The target was a blue (type 1) copper domain-containing protein from Paenibacillus.

Target sequence: MDPAKFNGTTAASAPAEVKTYRIDIKEFSFGSEPLTVEAGSKVIFTNYDDMKHNAVAVDGSFASPLLAKGESYTVTLDKAGTIDYYCEPHKSFMTGQIIVK

Starting nanobody, numbered sequentially along the chain: QVQLQESGGGLVQAGGSLRLSCAGSGRTSNFYSMAWFRQAPGKEREFVSSIRWADGKTVYRDSVKGRFTIARDNAANAVYLQMNSLKPEDTAVYYCAASDDENLLEYWGQGTQVTVSS

Modelled complex:
Amino acid sequence: MDPAKFNGTTAASAPAEVKTYRIDIKEFSFGSEPLTVEAGSKVIFTNYDDMKHNAVAVDGSFASPLLAKGESYTVTLDKAGTIDYYCEPHKSFMTGQIIVK
Amino acid sequence: QVQLQESGGGLVQAGGSLRLSCAGSGRTSNFYSMAWFRQAPGKEREFVSSIRWADGKTVYRDSVKGRFTIARDNAANAVYLQMNSLKPEDTAVYYCAASDDENLLEYWGQGTQVTVSS
């Protein structure tokens, strides 16, 4: 009996490393471009403005508290899709998008 | 009750200068901060500059550093924006904004048009 026939199967290597991405909140902005990440990635929002800001997903998948200068909020994005988000106090002009592949 | 009124906009040739003013009324205590934003046709409103009242700390959008100066007016809840070395890409409606605290830019003016001809 050829041993390879019984169990040559191993799971494809799991990607062991969780990728972490940063969104720097400054100048009343989340950045000019959508952020693209892989499913399971972490995203860290850090506020560099003196005004407090938060990040609230339109679809309800995350909602940070208001972040003072230097404070951060981390979210893990497990589900593929496009997430529109905004700063709640400044929603008329502070918006962003994360694309989860 | 609180009102912000911008003035000083207009048409200027590239390389020229303008000074925008914003005066706050309906309030006797200082704002926490005052700021300038701008919006060009077809673009999102964007931050230009701010000043924190207590200590005068200023912040500038990178593209205007060295060309624009925000300062407090001596007499009142008022600021000005000195705009030098103007470029066509500075063409926009400029809005004054103010906040009572670090949470919300609650007060907004109606805007003043700045047009920089090439």
């Amino acid at each position: 009996m050829d041993p390879a026939k019984f169990n040559g199967t191993t799971a494809a290597s799991a990607p062991a490393e969780v990728k972490t991405y940063r969104i720097d909140i400054k100048e009343f902005s989340f950045g000019s471009e959508p952020l693209t990440v892989e499913a399971g990635s972490k995203v860290i929002f850090t506020n560099y403005d003196d005004m407090k800001h938060n990040a609230v997903a339109v679809d309800g998948s995350f909602a940070s508290p208001l972040l003072a200068k230097g404070e951060s909020y981390t979210v893990t994005l497990d589900k593929a899709g496009t997430i529109d988000y905004y700063c709640e106090p400044h929603k008329s002009f502070m918006t962003g998008q994360i694309i989860v592949k | 009750q609180v009102q912000l009124q911008e003035s000083g906009g207009g048409l200027v040739q590239a390389g020229g200068s303008l000074r925008l003013s914003c005066a706050g009324s309906g309030r006797t205590s200082n704002f926490y901060s005052m700021a300038w934003f701008r919006q060009a046709p077809g673009k999102e409103r964007e931050f230009v500059s701010s000043i924190r009242w207590a200590d005068g700390k200023t912040v500038y959008r990178d593209s205007v550093k060295g060309r624009f100066t925000i300062a407090r007016d001596n007499a009142a809840n008022a600021v000005y924006l000195q705009m030098n070395s103007l470029k066509p890409e500075d063409t926009a409606v400029y809005y004054c904004a103010a906040s009572d605290d670090e949470n919300l830019l609650e007060y907004w003016g109606q805007g003043t048009q700045v047009t920089v001809s090439s």

All structures and outcomes were computed, and none was confirmed by experiment.

The first mutant combined S99D, E102Q, L104M and L105Y in the binder's CDR3. Ser99 had rested against target Met51, Glu102 had formed a salt bridge and backbone hydrogen bond with target Lys52, Leu104 had covered target Pro89, and Leu105 had contacted target Phe28, Met51 and His90. The prediction marked this as probably a far worse binder than the starting design, which remained the reference. No reliable binding arrangement emerged, and no single replacement could be blamed.

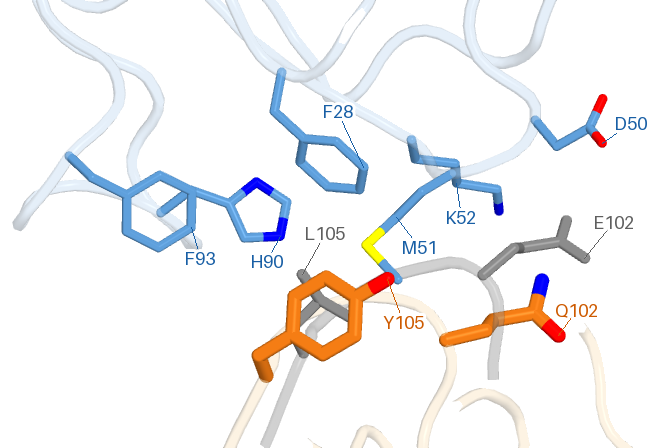
L105Y and E102Q near target Phe28, Met51, Lys52 and His90, with old side chains gray, new ones orange and target residues blue. Only one of the repeated predictions is pictured each time, with dashes for its possible hydrogen bonds; a bond that most other predictions lack is treated as absent in the text.

N103E replaced a CDR3 asparagine that only grazed target Met51, Lys52, Leu66, Pro89 and His90. The mutant was predicted to perform better and became the reference. Glu103 lay against target Lys52 and Leu66 and formed a salt bridge with the lysine, suggesting that this positive charge could accommodate a second acidic partner.

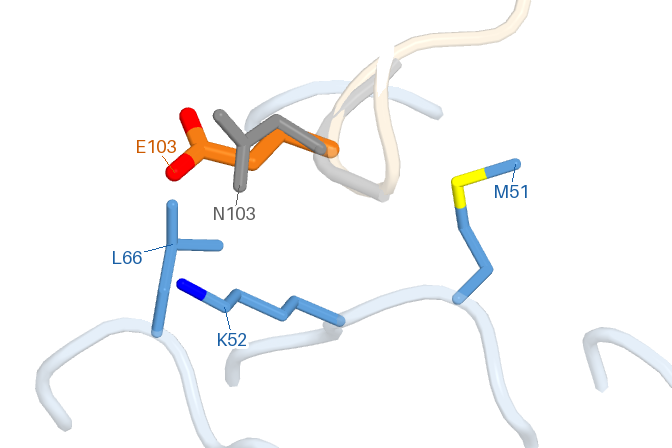
N103E beside target Met51, Lys52 and Leu66.

R52T in CDR2 accompanied E102I, E103Q and L105V. Arg52 had paired with target Asp50 and both glutamates with target Lys52, while Leu105 had contacted target Phe28, Met51 and His90. These replacements made for a far worse predicted binder. The nanobody shifted, Thr52 barely reached the target, and the altered CDR3 residues lost steady contact. Removing the salt bridges plausibly outweighed new packing elsewhere.

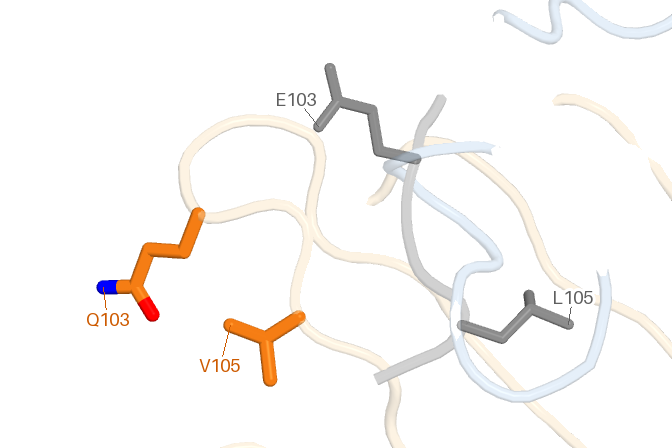
E103Q and L105V, with the old binder overlaid on the new pose.

S99Q lengthened the CDR3 serine resting against target Met51. All told, this mutant was expected to bind far more weakly than the reference. It could not be placed reliably, perhaps because glutamine needed more room than the site offered.

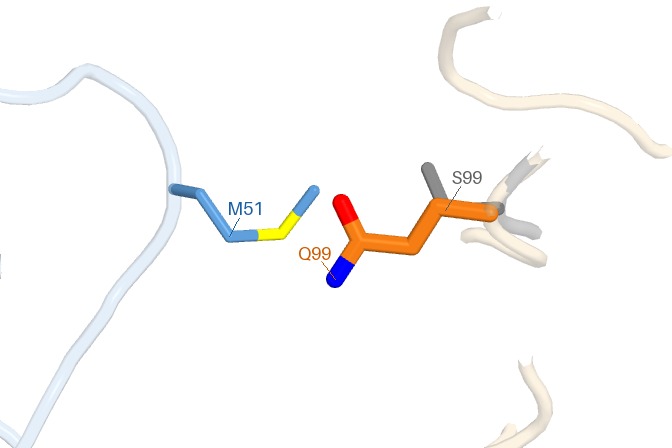
S99Q overlaid on the reference pose beside target Met51.

L104A shortened the CDR3 leucine covering target Pro89. Carrying it, the modelled complex appeared more stable, and this mutant became the reference. Ala104 only brushed target Met51, Pro89 and His90, and binder Glu103 lost its packing against target Lys52 while keeping the salt bridge. The contacts did not explain the gain.

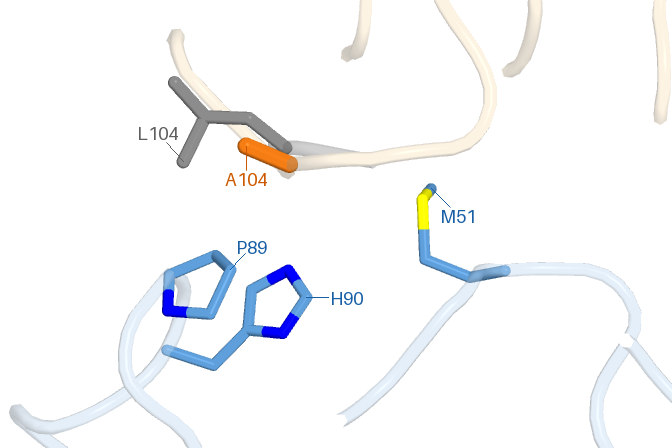
L104A near target Met51, Pro89 and His90.

S99Y put an aromatic ring in place of Ser99, which now only skimmed target Met51. By prediction, this was probably a far worse binder than the reference. No dependable complex emerged, again suggesting little room at this position.

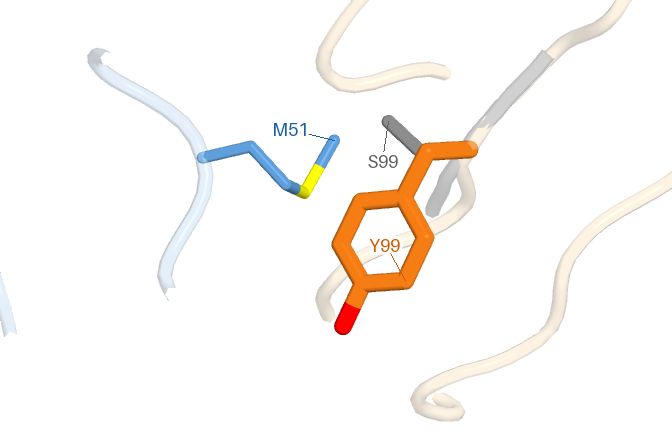
S99Y overlaid on the reference pose near target Met51.

The next mutant joined S33T in CDR1 with R52G, A104V and L105F. Ser33 and Ala104 had made marginal contacts, Arg52 had paired with target Asp50, and Leu105 had nestled against target Phe28, Met51 and His90. It was predicted to perform far worse than the reference. Thr33 and Gly52 made no steady contact, and Val104 stayed marginal. Phe105 lost target His90, which hydrogen-bonded to binder Glu103 instead. The missing salt bridge and the bulkier ring may both have contributed.

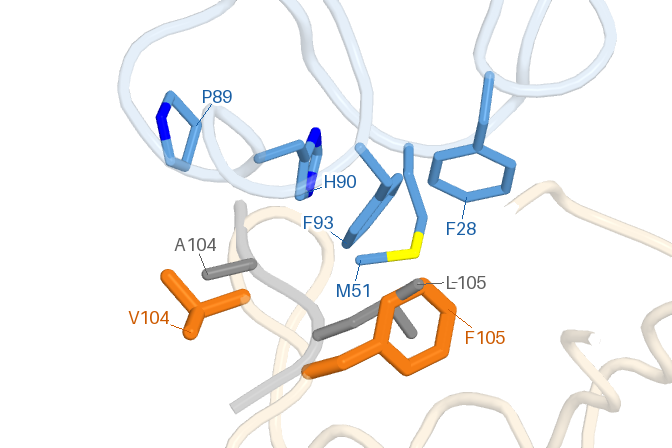
L105F and A104V near target Phe28, Met51, Pro89 and His90.

D101R, E103Y, A104P and L105I all lay in CDR3. Asp101 and Ala104 had scarcely touched the target, whereas Glu103 had engaged its Lys52 and Leu66, and Leu105 its Phe28, Met51 and His90. The combination made for a far worse predicted binder, without a reliable placement. Lost negative charge near target Lys52, or a backbone constrained by proline, could have been responsible.

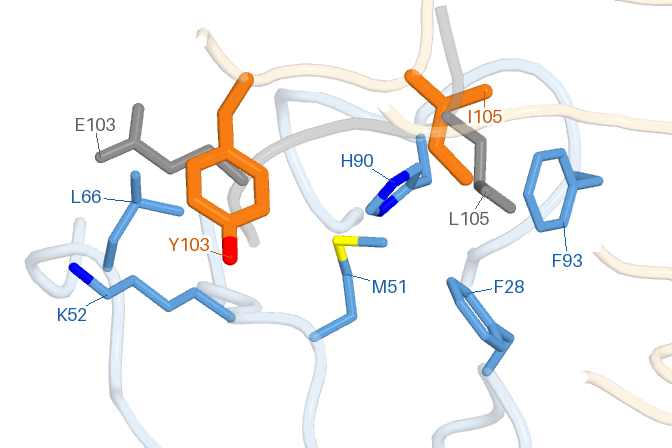
E103Y and L105I overlaid on the reference pose near target Phe28, Lys52 and Leu66.

Y32W and S33M in CDR1 came with T58I in CDR2 and E102D in CDR3. Tyr32 and Thr58 had lacked steady contacts, Ser33 had grazed target Met51, and Glu102 had held target Lys52. All told, the mutant was predicted to bind more strongly and became the reference. Trp32 lay against target Asp50 and Met51, Met33 brushed target Phe28 and Met51, Ile58 made no steady contact, and Asp102 preserved the glutamate's interactions. Added packing by the broad indole ring was a plausible cause, although no replacement was tested alone.

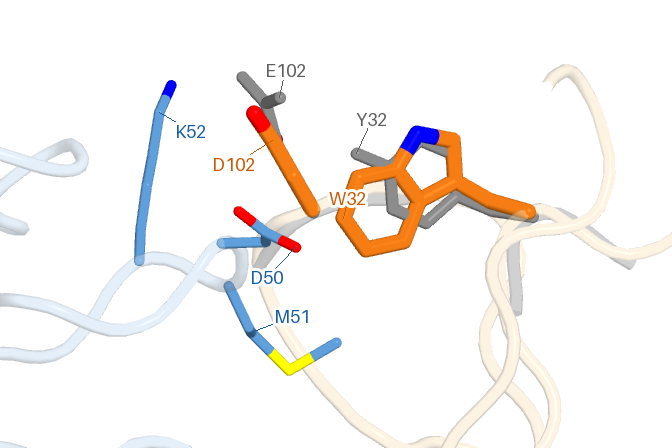
E102D and Y32W beside target Asp50, Met51 and Lys52.

S99R exchanged the serine skimming target Met51 for a long, positive side chain. With it, the modelled complex appeared far less stable than the reference. No trustworthy contacts could be assigned. Since neutral glutamine and tyrosine had fared similarly, size seemed a likelier cause than charge.

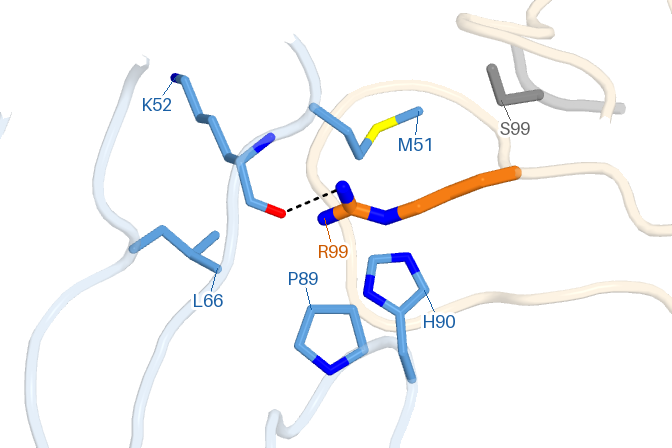
S99R near target Met51, Lys52, Pro89 and His90.

W32F, S99K, E103K and L105W were introduced together. Trp32, Ser99 and Leu105 had all bordered target Met51, and Glu103 had paired with target Lys52. The computed result was probably a far worse binder than the reference. Its placement was uncertain, with crowding at binder positions 99 and 105 and repulsion from target Lys52 all possible causes.

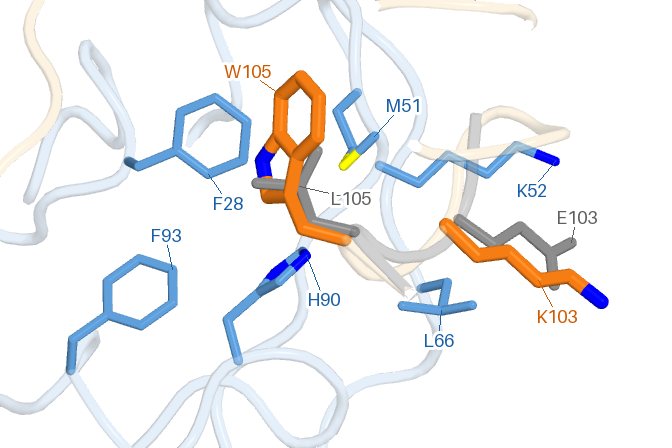
L105W and E103K overlaid on the reference pose near target Phe28, Met51 and Lys52.

R52K, S99T, D101P and L105G altered the arginine paired with target Asp50, two residues grazing target Met51, and the leucine against target Phe28, Met51 and His90. The mutant was expected to perform far worse than the reference. No convincing complex formed, possibly because glycine removed nonpolar packing and, together with proline, changed the loop's shape.

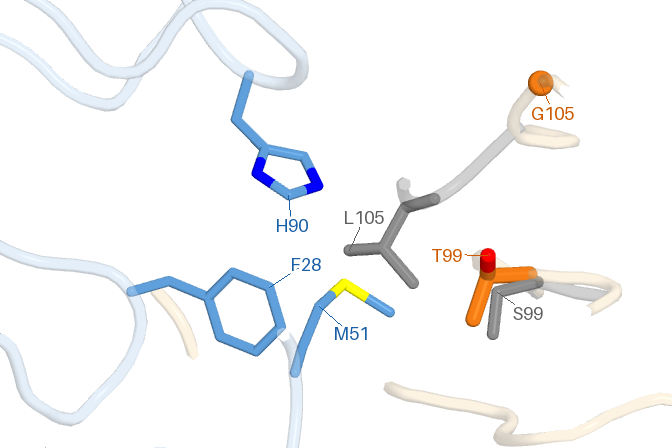
L105G and S99T overlaid on the reference pose near target Phe28, Met51 and His90.

E103D shortened the acidic side chain that reached target Lys52 and Leu66. It made for an essentially unchanged predicted binder, and the reference kept Glu103. Asp103 retained the salt bridge but lost the packing against target Leu66, suggesting that charge mattered more than reach.

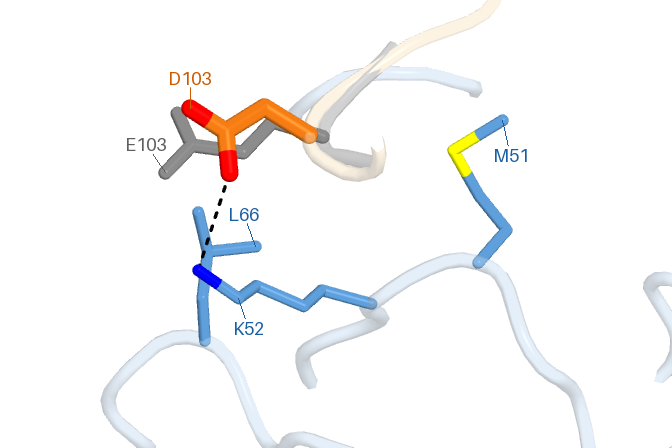
E103D beside target Met51, Lys52 and Leu66.

Another mutant carried R52I, S99L, D102S and L105K. Arg52 and Asp102 had formed salt bridges with target Asp50 and Lys52, respectively, while Ser99 and Leu105 had bordered target Met51. Overall, it was predicted to bind far more weakly than the reference. No reliable arrangement was found, plausibly because it removed charge pairs, enlarged residue 99 and put a charge against a largely nonpolar patch.

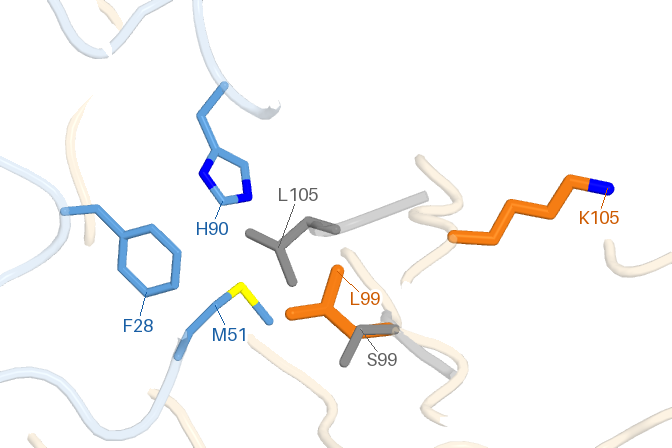
L105K and S99L overlaid on the reference pose near target Phe28, Met51 and His90.

L105Y alone replaced the leucine that lay against target Phe28, Met51 and His90 and made a backbone hydrogen bond to the histidine. Carrying it, the modelled complex appeared less stable than the reference. Tyr105 kept these interactions except the packing against target His90. Binder Trp32 also lost its packing, and binder Glu44 its hydrogen bond to target Thr95, suggesting that the larger ring disturbed the wider fit.

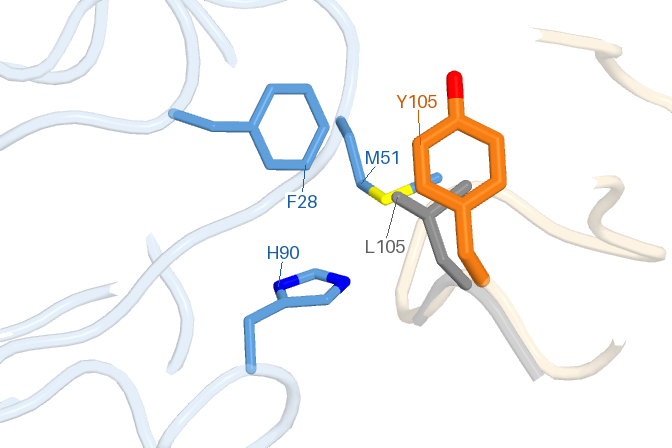
L105Y beside target Phe28, Met51 and His90.

L105V shortened the same leucine amid target Phe28, Met51 and His90. The prediction indicated a probably neutral change, and the reference kept Leu105. Val105 lost target Met51 but retained the other packing and the hydrogen bond, so a smaller aliphatic group apparently sufficed.

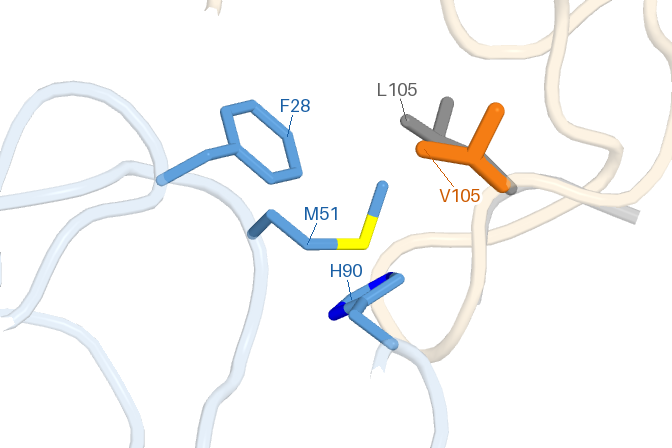
L105V near target Phe28, Met51 and His90.

L105Q substituted a polar amide for the leucine on that patch. The mutant was predicted to perform far worse than the reference. It could not be placed with confidence, and because glutamine was similar in size, the cost of burying a polar group was the likely reason.

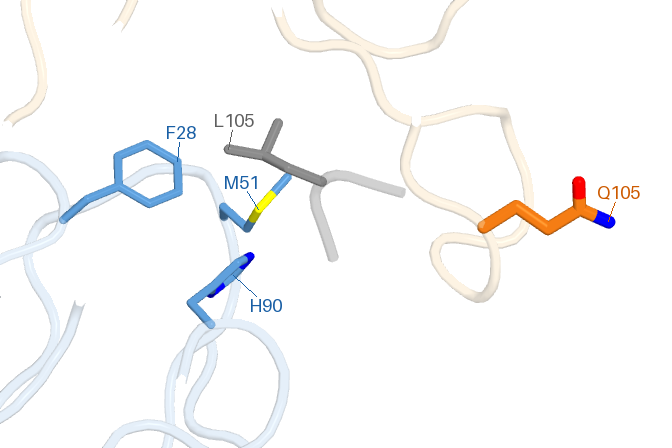
L105Q overlaid on the reference pose near target Phe28, Met51 and His90.

A104G removed the methyl group that brushed target Met51, Pro89 and His90. This made for a practically unchanged binder in the prediction, and the reference kept Ala104. Gly104 grazed the same residues, suggesting that the methyl contributed little.

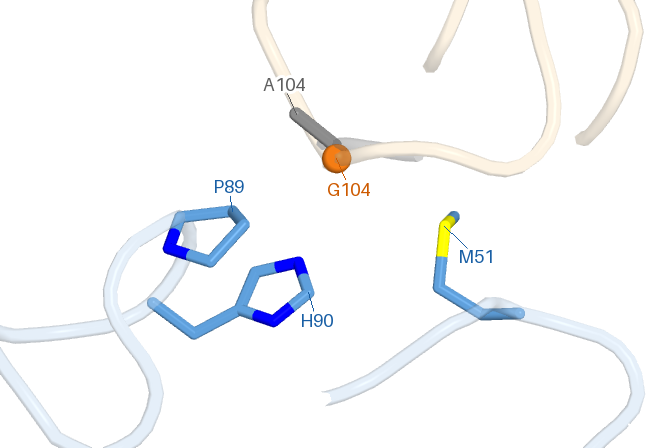
A104G beside target Met51, Pro89 and His90.

D101Y replaced a CDR3 aspartate that scarcely reached target Met51. All told, the mutant was expected to bind about as strongly as the reference and was not retained. Tyr101 remained equally peripheral, which probably explained the tolerance.

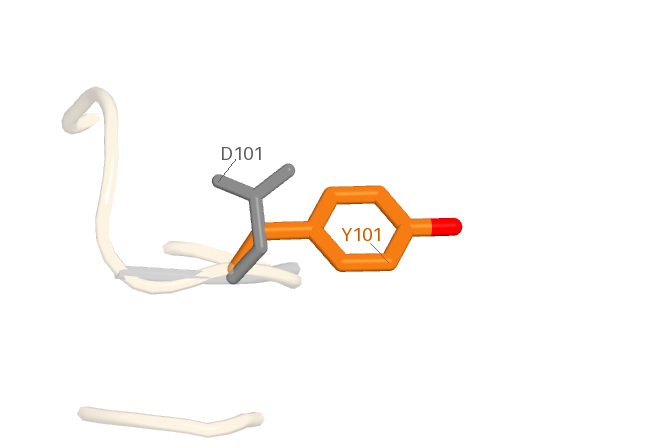
D101Y in the binder's CDR3.

The best design carried Y32W, S33M, T58I, E102D, N103E and L104A. It was predicted to bind far better than the starting nanobody, through a confidently modelled interface.

Final sequence: QVQLQESGGGLVQAGGSLRLSCAGSGRTSNFWMMAWFRQAPGKEREFVSSIRWADGKIVYRDSVKGRFTIARDNAANAVYLQMNSLKPEDTAVYYCAASDDDEALEYWGQGTQVTVSS

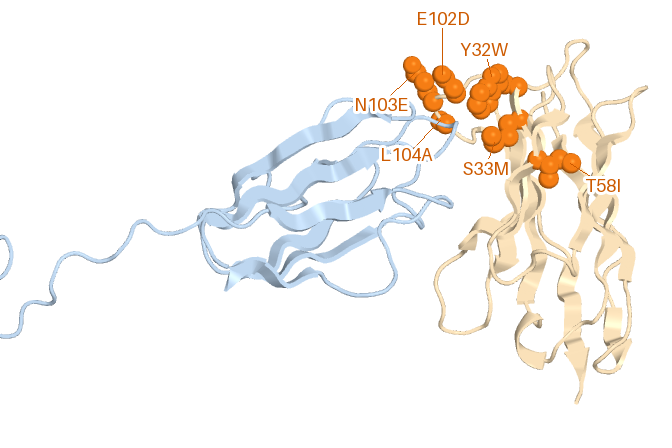
The final complex, with the target pale blue, the binder pale orange and side chains differing from the start as orange spheres.

The predictions favored a binder that combined nonpolar packing with complementary charges. In CDR3, this meant leucine or valine at position 105 against target Phe28 and His90, acidic residues at 102 and 103 for target Lys52, serine at 99, and alanine or glycine at 104. Binder Trp32 covered target Asp50 and Met51, and binder Arg52 and Lys57 paired with that aspartate, although their individual contributions were not isolated. In the unaltered framework, Phe37, Arg45, Phe47 and Trp108 covered the target surface formed by Glu27, Phe28 and Phe93, while Arg61 paired with target Glu27 and Glu44 hydrogen-bonded to target Thr95. The predictions disfavored large side chains at binder position 99, polar or aromatic ones at 105 and, on the evidence of combined replacements only, loss of the salt bridges to target Asp50 and Lys52.